# Side-chain changes in a nanobody designed against a DUF3892 protein

The target, a DUF3892 domain-containing protein from Burkholderiales: MAVYLQCVAKRMRGGYKHEHIHILWWVQVVDGKPTNETGFSTKEQLIDFVESSGPHALWCPAAKPGQPGAWVGVQTLGRKKYLQAYRDGRPTEDLLGLPDK

The starting binder, a 124-residue nanobody (VHH): EVQLVESGGGLVQPGGSLTLSCAASGFILIFNNVAWYRQAPGKKRELVAGIRYNGKTKYMDSVKGRFTISRDNAKNSVYLQMNSLRAEDTAVYYCATSSPVGPSGFREEYFDLWGQGTLVTVSS

Predicted complex (target, then binder):
């Protein structure tokens, strides 16, 4: 049984780069199917979630049609942490492609 | 139907033990924080123990060393092992969950889904 959260929308604060993602909206996915469990969480809550739940806990659909999505990890810049999607070990722009709310 | 169902309450003598169970149905209880609250007659409902999705726990002072909260994600359940029970532990015990990936604390307002409660009576 594979359970993860899928990103569905974002709210930016203070800029337009990954470090400026403030809130993500998500839906729980079980065995590839969305459930009725939805919500939103802050950057800080999601960083804690990803660091404690592992590399396959938070997933972002591809910004471009026809591409696979990307798993969300935690990137460090100095002493600051921010959310960053990765595909095949490389950072992607998929999180920034999420709809704004 | 999304719900929490408590079981395991009953009548027990002082010094005895009980295990409370909280089973989730209609959703998967893996990323939620879960708490046990209790309410005795004439008193406010109070936190007994909580467990975060990452396994970290919190206990009220009067139950530390006597009660243990645990989760079993494979069974979609949370448990409260209550040992060395005292008359003051008599109450209706409630299981509650917060939204996935929510605040780290166990303040009552963080919990939006509650079970019906199970009565624990500690009496000779």
């Amino acid at each position: 049984m594979a359970v993860y959260l899928q990103c569905v929308a974002k709210r930016m604060r203070g800029g337009y780069k990954h470090e400026h993602i403030h809130i993500l909206w998500w839906v729980q996915v079980v065995d590839g199917k969305p459930t009725n469990e939805t919500g939103f969480s802050t950057k800080e809550q999601l960083i804690d979630f990803v660091e404690s739940s592992g590399p396959h806990a938070l997933w972002c659909p591809a910004a471009k049609p026809g591409q696979p999505g990307a798993w969300v990890g935690v990137q460090t810049l100095g002493r600051k942490k921010y959310l960053q999607a990765y595909r095949d070990g490389r950072p992607t722009e998929d999180l920034l492609g999420l709809p704004d709310k | 139907e999304v719900q929490l169902v408590e079981s395991g309450g009953g009548l027990v003598q002082p010094g005895g033990s009980l295990t409370l169970s909280c089973a989730a149905s209609g959703f998967i209880l893996i990323f939620n924080n879960v708490a046990w609250y209790r309410q005795a007659p004439g008193k406010k409902r109070e936190l007994v123990a909580g467990i975060r999705y990452n396994g970290k726990t919190k206990y009220m002072d009067s139950v530390k060393g006597r009660f243990t909260i645990s989760r079993d994600n494979a069974k979609n359940s949370v448990y409260l092992q209550m040992n060395s029970l005292r008359a003051e532990d008599t109450a209706v015990y409630y299981c509650a969950t917060s939204s996935p990936v929510g605040p780290s604390g166990f303040r009552e307002e963080y919990f939006d889904l509650w079970g019906q409660g199970t009565l624990v009576t500690v009496s000779s």

The site on the target combined strand residues (Val3, Tyr4, Leu5, Trp26, Ser41), a helix (Gln45, Asp48, Phe49) and the loop residues Met1 and Glu37. The binder met it with Ile28, Ile30 and Phe31 of CDR1, Arg52 and Tyr53 of CDR2, and Pro100 and Val101 of CDR3. Numbering is sequential along each chain and follows no antibody scheme.

All structures and binding outcomes were computational estimates, and none was measured. Each step changed the template, meaning the best binder design up to that point.

## Step 1: P100G, V101N and P103T

Carrying P100G, V101N and P103T, the binder was predicted to interact far more weakly than the template. In the template's CDR3, Pro100 lay against target Trp26 and Glu37, and Pro103 grazed target Gln45. Binder Val101 nestled among target Leu5, Gln45 and Phe49, its backbone hydrogen-bonded to target Ser41.

The variant could not be placed reliably, so its contacts were unknown. Glycine may have loosened the loop, and polar asparagine probably suited the largely hydrophobic patch poorly. The starting design remained the template.

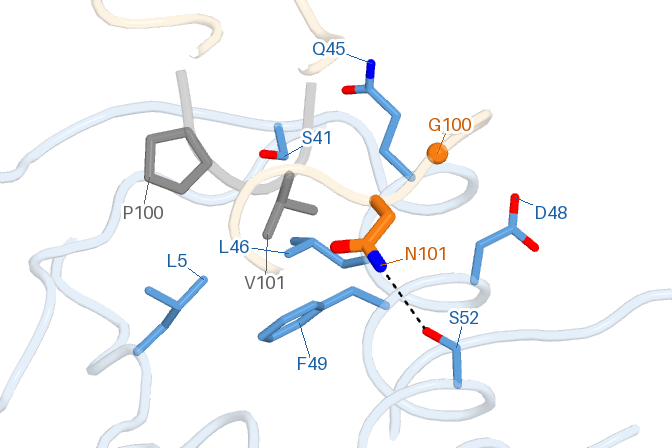
V101N and P100G near target Leu5, Ser41, Gln45 and Phe49, with old side chains gray, new ones orange and target residues blue. The close-ups each come from a single predicted structure, whose polar contacts are dashed; a bond that most other predictions lack is treated as absent in the text.

## Step 2: R52K and P100L

If tested, R52K with P100L would be expected to come out behind the template. Binder Arg52 had formed a salt bridge with target Asp48, and no dependable model showed whether lysine kept it. Lysine preserved the charge, whereas leucine removed the ring that restrained the CDR3 backbone beside target Trp26. Either change could have been responsible, and neither was kept.

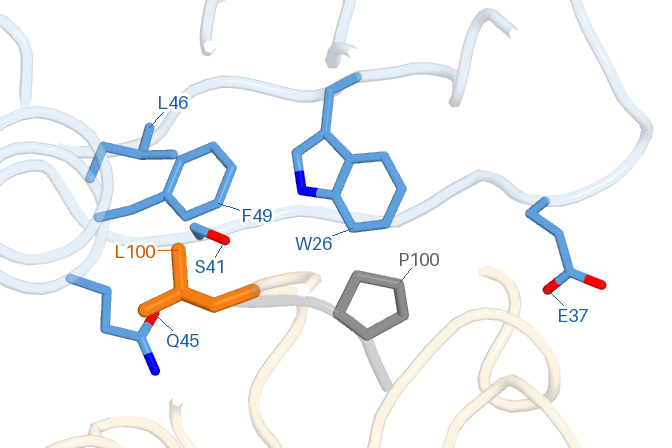
P100L beside target Trp26 and Glu37.

## Step 3: I28T, S104D and Y110D

With I28T, S104D and Y110D, the binder was predicted to hold the target less firmly. Its Ile28 had rested on target Met1, while Ser104 and Tyr110 in CDR3 had made no lasting contact. The variant's position was uncertain, and the old contacts offered little explanation. The added negative charge may have been unfavorable at a site containing target Glu37 and Asp48. The template stood.

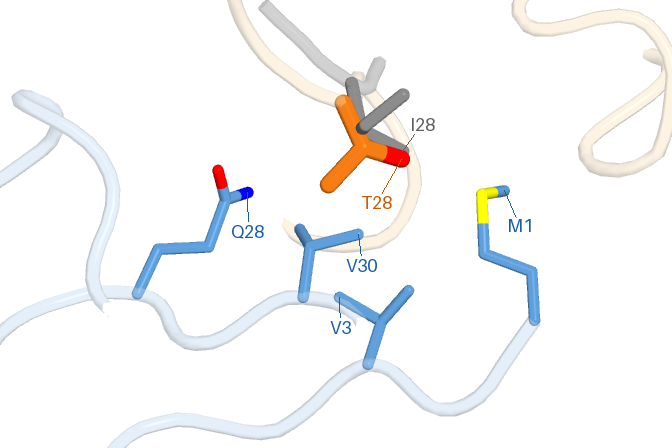
I28T near target Met1, Val3, Gln28 and Val30.

## Step 4: F31L and Y53H

The computed binding outcome for F31L and Y53H, relative to the template, was a loss. Binder Phe31 had covered target Val3, Tyr4, Leu5 and Phe49, bridging strand and helix. Binder Tyr53 had leaned on the same Phe49 and hydrogen-bonded to target Asp48. No reliable complex emerged, but the smaller replacements plausibly covered less of this hydrophobic surface. Both were dropped.

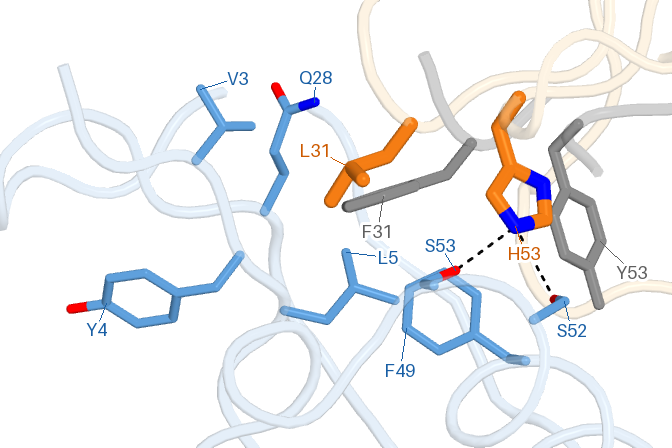
F31L and Y53H with target Val3, Tyr4, Leu5 and Phe49.

## Step 5: F31Y, Y53K and P103E

A binder carrying F31Y, Y53K and P103E had a much weaker predicted interaction than the template. Its placement was unresolved. The changes added a hydroxyl to the ring facing the target's hydrophobic strand, replaced the aromatic neighbor of target Phe49 with a flexible cation, and exchanged a CDR3 proline for an acid. Any of these could have contributed, and none was retained.

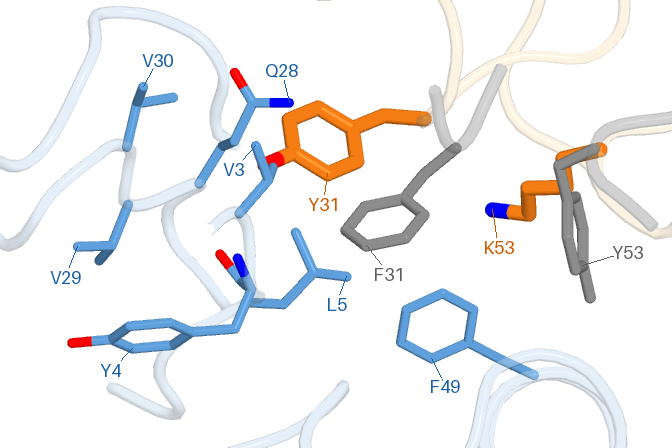
F31Y and Y53K, laid onto the earlier design's pose, near target Val3, Tyr4, Leu5 and Phe49.

## Step 6: I28L, P100L and S104D

In a test, I28L, P100L and S104D would be expected to trail the template. The contacts of binder Ile28 with target Met1, and of binder Pro100 with target Trp26 and Glu37, could not be followed into a trustworthy model. P100L had now appeared in two losses, hinting that the proline mattered, although other changes accompanied it each time. The template was unchanged.

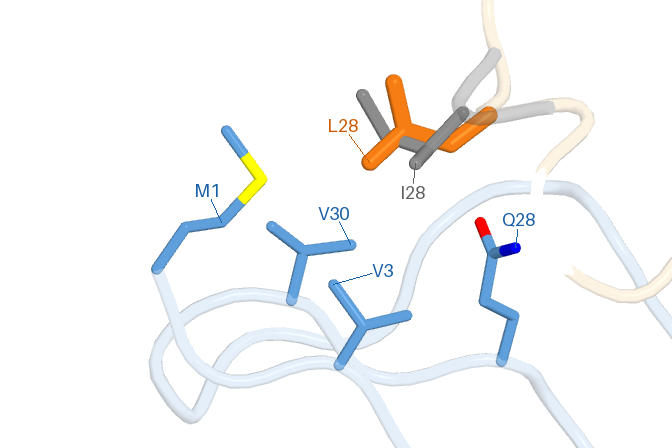
I28L near target Met1, Val3, Gln28 and Val30.

## Step 7: P100I and G102L

With P100I and G102L, the binder's modelled hold on the target was far less firm. Binder Gly102 had only brushed target Gln45, and the variant had no well-defined binding position. Proline and glycine have unusual backbone preferences, so replacing both may have distorted the loop presenting binder Val101, despite the added hydrophobic surface. The pair was discarded.

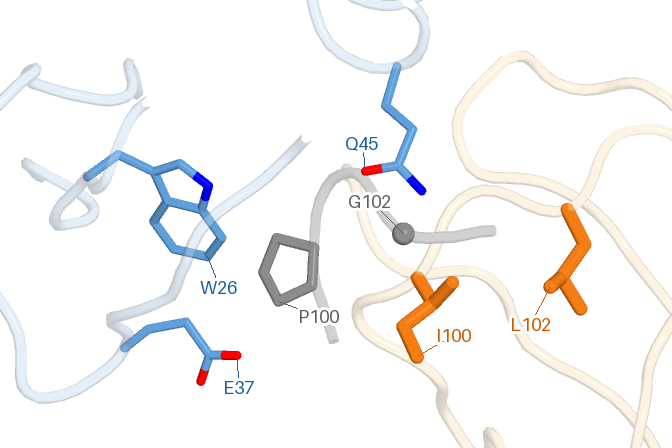
P100I and G102L, superimposed on the earlier design's pose, with target Trp26, Glu37 and Gln45.

## Step 8: F27Y, I30R and P103N

Against the template, the predicted outcome for F27Y, I30R and P103N was a large loss. Binder Ile30 had sat against target Val3, whereas binder Phe27 and Pro103 merely skimmed target Glu37 and Gln45, respectively. The new contacts could not be established. A charged arginine facing a nonpolar valine was a plausible cause, though it was not tried alone. No change was carried forward.

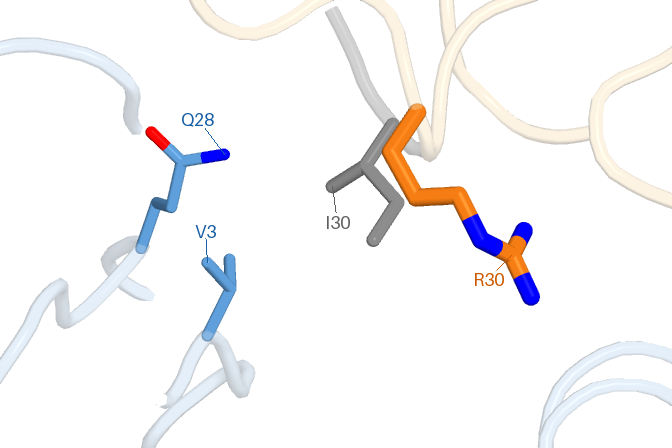
I30R, laid onto the earlier design's pose, beside target Val3 and Gln28.

## Step 9: I28F, F31S and Y53F

Carrying I28F, F31S and Y53F, the binder formed a weaker computed interaction than the template. Without a credible structure, the fit of the larger residue 28 against target Met1 was unknown. Serine probably left bare the hydrophobic patch under binder Phe31, and phenylalanine at binder position 53 had no hydroxyl to offer target Asp48. The template stayed.

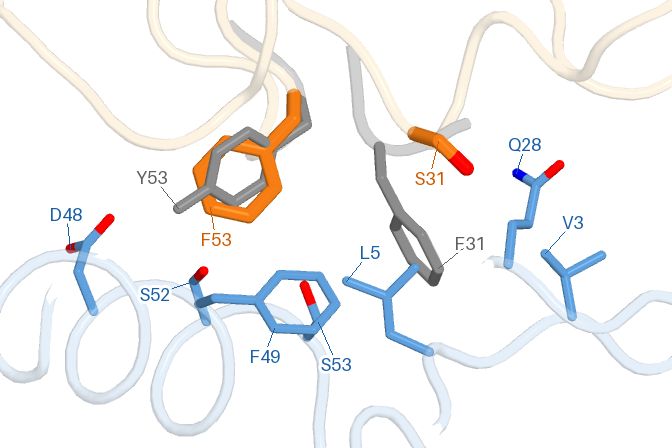
F31S and Y53F, placed on the earlier design's pose, near target Val3, Leu5, Asp48 and Phe49.

## Step 10: F31W and P103W

If tested, F31W with P103W would be expected to fall behind the template. The modelled arrangement was too uncertain to interpret. Tryptophan kept binder position 31 aromatic but may have fitted less neatly between target Val3, Leu5 and Phe49. The other tryptophan added bulk where the binder had scarcely reached target Gln45. Neither was adopted.

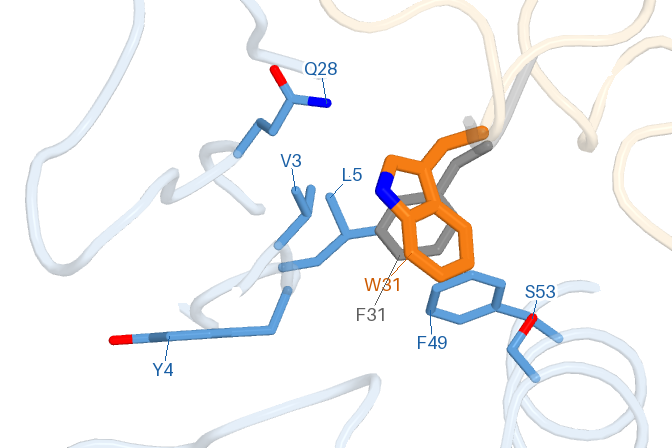
F31W, laid onto the earlier design's pose, with target Val3, Tyr4, Leu5 and Phe49.

## Step 11: Y53I and S99R

With Y53I and S99R, the binder was computed to grip the target less firmly. Isoleucine lacked the ring and hydroxyl of binder Tyr53, which had engaged target Phe49 and Asp48. Binder Ser99 in CDR3 had no consistent partner, and with the variant's placement in doubt, the arginine's effect could not be judged. The starting design was still the template.

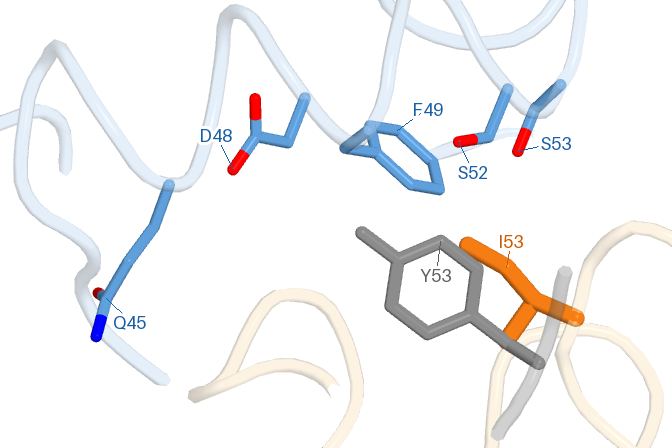
Y53I near target Gln45, Asp48, Phe49 and Ser52.

## Step 12: I28T, N32K and D112S

The predicted binding outcome for I28T, N32K and D112S, compared with the template, was a large gain. In CDR1, Asn32 had hardly reached target Glu37, whereas the longer, positively charged Lys32 formed a salt bridge with it. Binder residue 28 shifted its packing from target Met1 to Val3, and binder residue 112 made no stable contact before or after. The unchanged binder Tyr53 gained a hydrogen bond to the backbone of target Phe49.

The salt bridge was the likeliest explanation, although no variant isolated it. All three changes entered the new template.

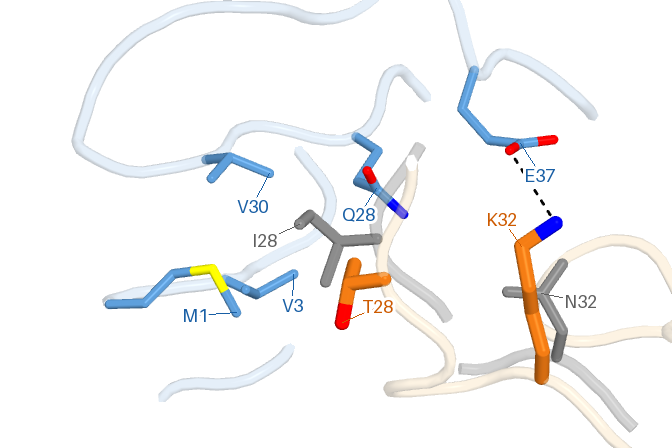
I28T and N32K with target Met1, Val3 and Glu37.

## Step 13: R52S and S99K

Carrying R52S and S99K, the binder was predicted to interact more strongly than the new template. Where binder Ser99 had lacked a partner, Lys99 formed a salt bridge with target Glu37 and a hydrogen bond to the backbone of target Thr38. Binder Arg52 no longer engaged target Asp48 in this template, and its serine replacement likewise made no steady contact.

The gain therefore probably came from the lysine, which joined binder Lys32 at the same carboxylate. Both changes were carried into the template.

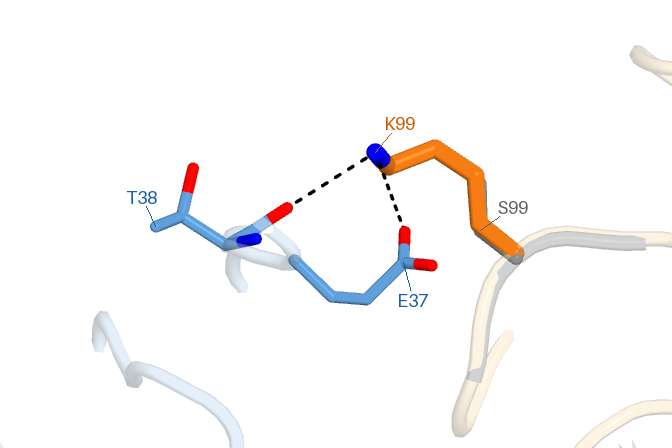
S99K beside target Glu37 and Thr38.

## Step 14: T28Y and Y53W

In a test, T28Y with Y53W would be expected to finish behind the template. Binder Tyr28 settled against target Met1 and Val30, which Thr28 had only grazed in this template. However, binder Tyr53 had pressed against target Phe49 and hydrogen-bonded to its backbone and to target Ser52, while Trp53 merely skimmed the helix.

Elsewhere, binder Asn54 lost its packing against target Ser52, and binder Lys99 lost its links to target Glu37 and Thr38. A new backbone hydrogen bond from binder Gly102 to target Gln45 apparently did not compensate. The bulkier indole, which lacks a hydroxyl, may have unsettled the interface. Neither change was kept.

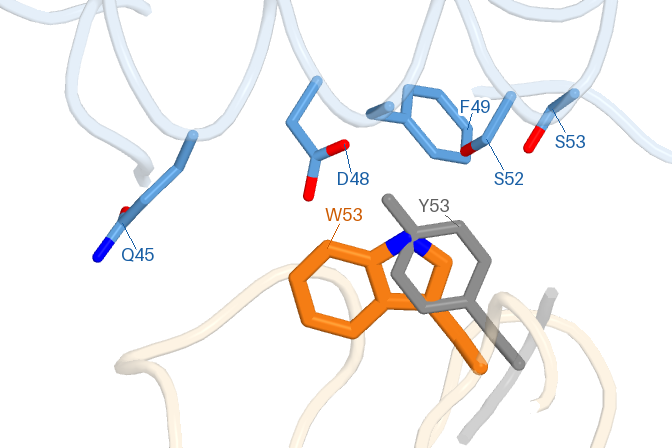
Y53W near target Gln45, Asp48, Phe49, Ser52 and Ser53.

## Step 15: F31V and V101F

With F31V and V101F, the binder was predicted to hold the target far less firmly. The changes swapped the binder side chains that shared target Leu5 and Phe49, and no convincing complex resulted. Because overall composition was unchanged, the loss suggested that shape mattered at these positions: valine may have been too small at 31, and phenylalanine too large at 101. The template was retained.

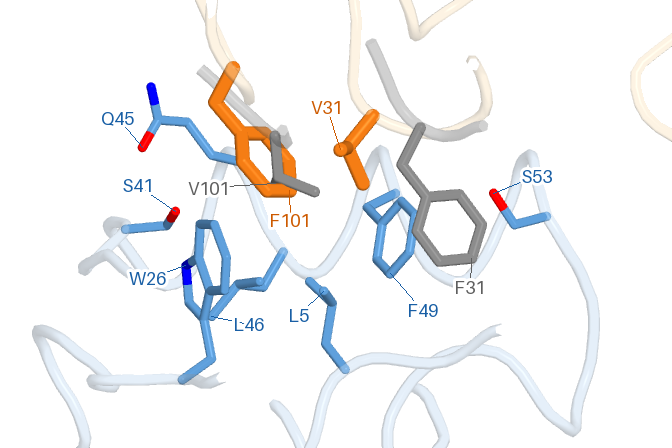
V101F and F31V with target Leu5, Trp26, Gln45 and Phe49.

## Step 16: I30L, F31Y and V101L

Relative to the template, the computed outcome for I30L, F31Y and V101L was a loss. Binder Leu30 preserved the contact with target Val3, which binder Thr28 now also packed against. Binder Tyr31 hydrogen-bonded to the backbone of target Val3 and still covered Val3, Leu5 and Phe49, but no longer Tyr4.

Binder Leu101 kept target Leu5 and Phe49 but lost the packing with Gln45 and the backbone hydrogen bond to Ser41. Binder Lys99 also lost its bond to target Thr38. The longer leucine may have nudged CDR3 outward, and the changes were set aside.

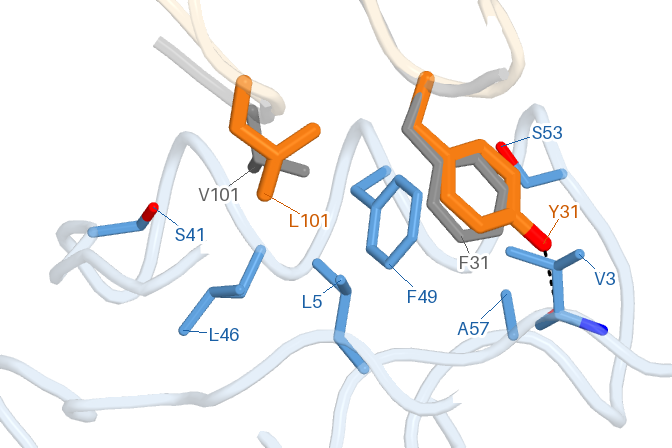
F31Y and V101L near target Val3, Leu5, Ser41 and Phe49.

## Step 17: P100S and V101W

Carrying P100S and V101W, the binder had a far weaker predicted interaction than the template. It also docked differently. Binder Ser100 did not keep the proline's contacts with target Trp26 and Glu37. Binder Trp101 lay against target Leu5, Trp26 and Gln28, giving up the valine's contacts with Ser41, Gln45 and Phe49. The indole was probably too large for the original niche, and neither change was adopted.

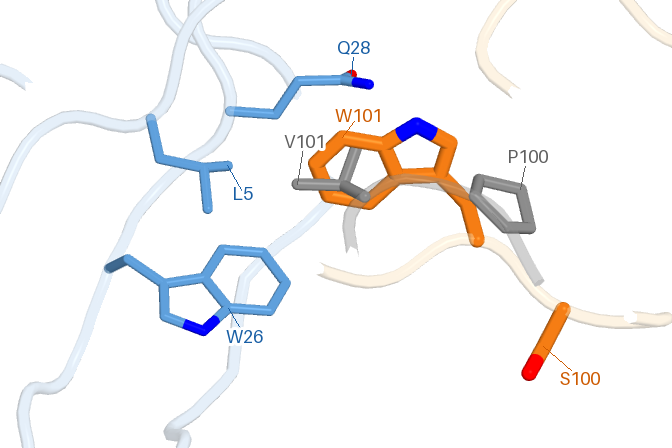
V101W and P100S, with the old binder laid onto the new pose, beside target Leu5, Trp26 and Gln28.

## The resulting design: I28T, N32K, R52S, S99K and D112S

The best design overall came from step 13. Its interface was modelled with confidence, and it was predicted to bind far better than the starting design.

Its sequence: EVQLVESGGGLVQPGGSLTLSCAASGFTLIFKNVAWYRQAPGKKRELVAGISYNGKTKYMDSVKGRFTISRDNAKNSVYLQMNSLRAEDTAVYYCATSKPVGPSGFREEYFSLWGQGTLVTVSS

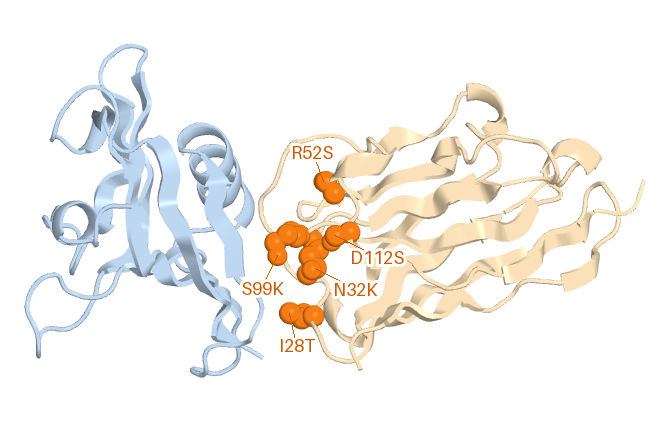
The whole final complex, with the target pale blue, the binder pale orange and the side chains that differ from the start as orange spheres.

## What the predictions favored against this target

The predictions favored a closely fitted hydrophobic center. Binder Phe31 and the compact Val101 shared target Leu5 and Phe49, while the valine's backbone bonded to target Ser41. Flanking them, the binder's aliphatic Ile30 met target Val3, and its rigid Pro100 met target Trp26 and Glu37. At the target helix, binder Tyr53 combined aromatic packing with hydrogen bonding, and binder Asn54 rested against target Ser52.

Both gains included a lysine, at binder position 32 or 99, that reached target Glu37 where a short polar residue had made little or no contact. Binder positions 28, 52 and 112 accepted small polar residues.

Every variant that replaced binder Ile30, Phe31, Tyr53, Pro100, Val101 or Pro103 fared worse, although none of those changes was made alone. On that evidence, the predictions argued against extra bulk or polarity at 101, resizing the ring at 31, giving up the tyrosine at 53, or disturbing the prolines and glycine around Val101. They favored keeping that center intact and placing long, positively charged side chains within reach of target Glu37.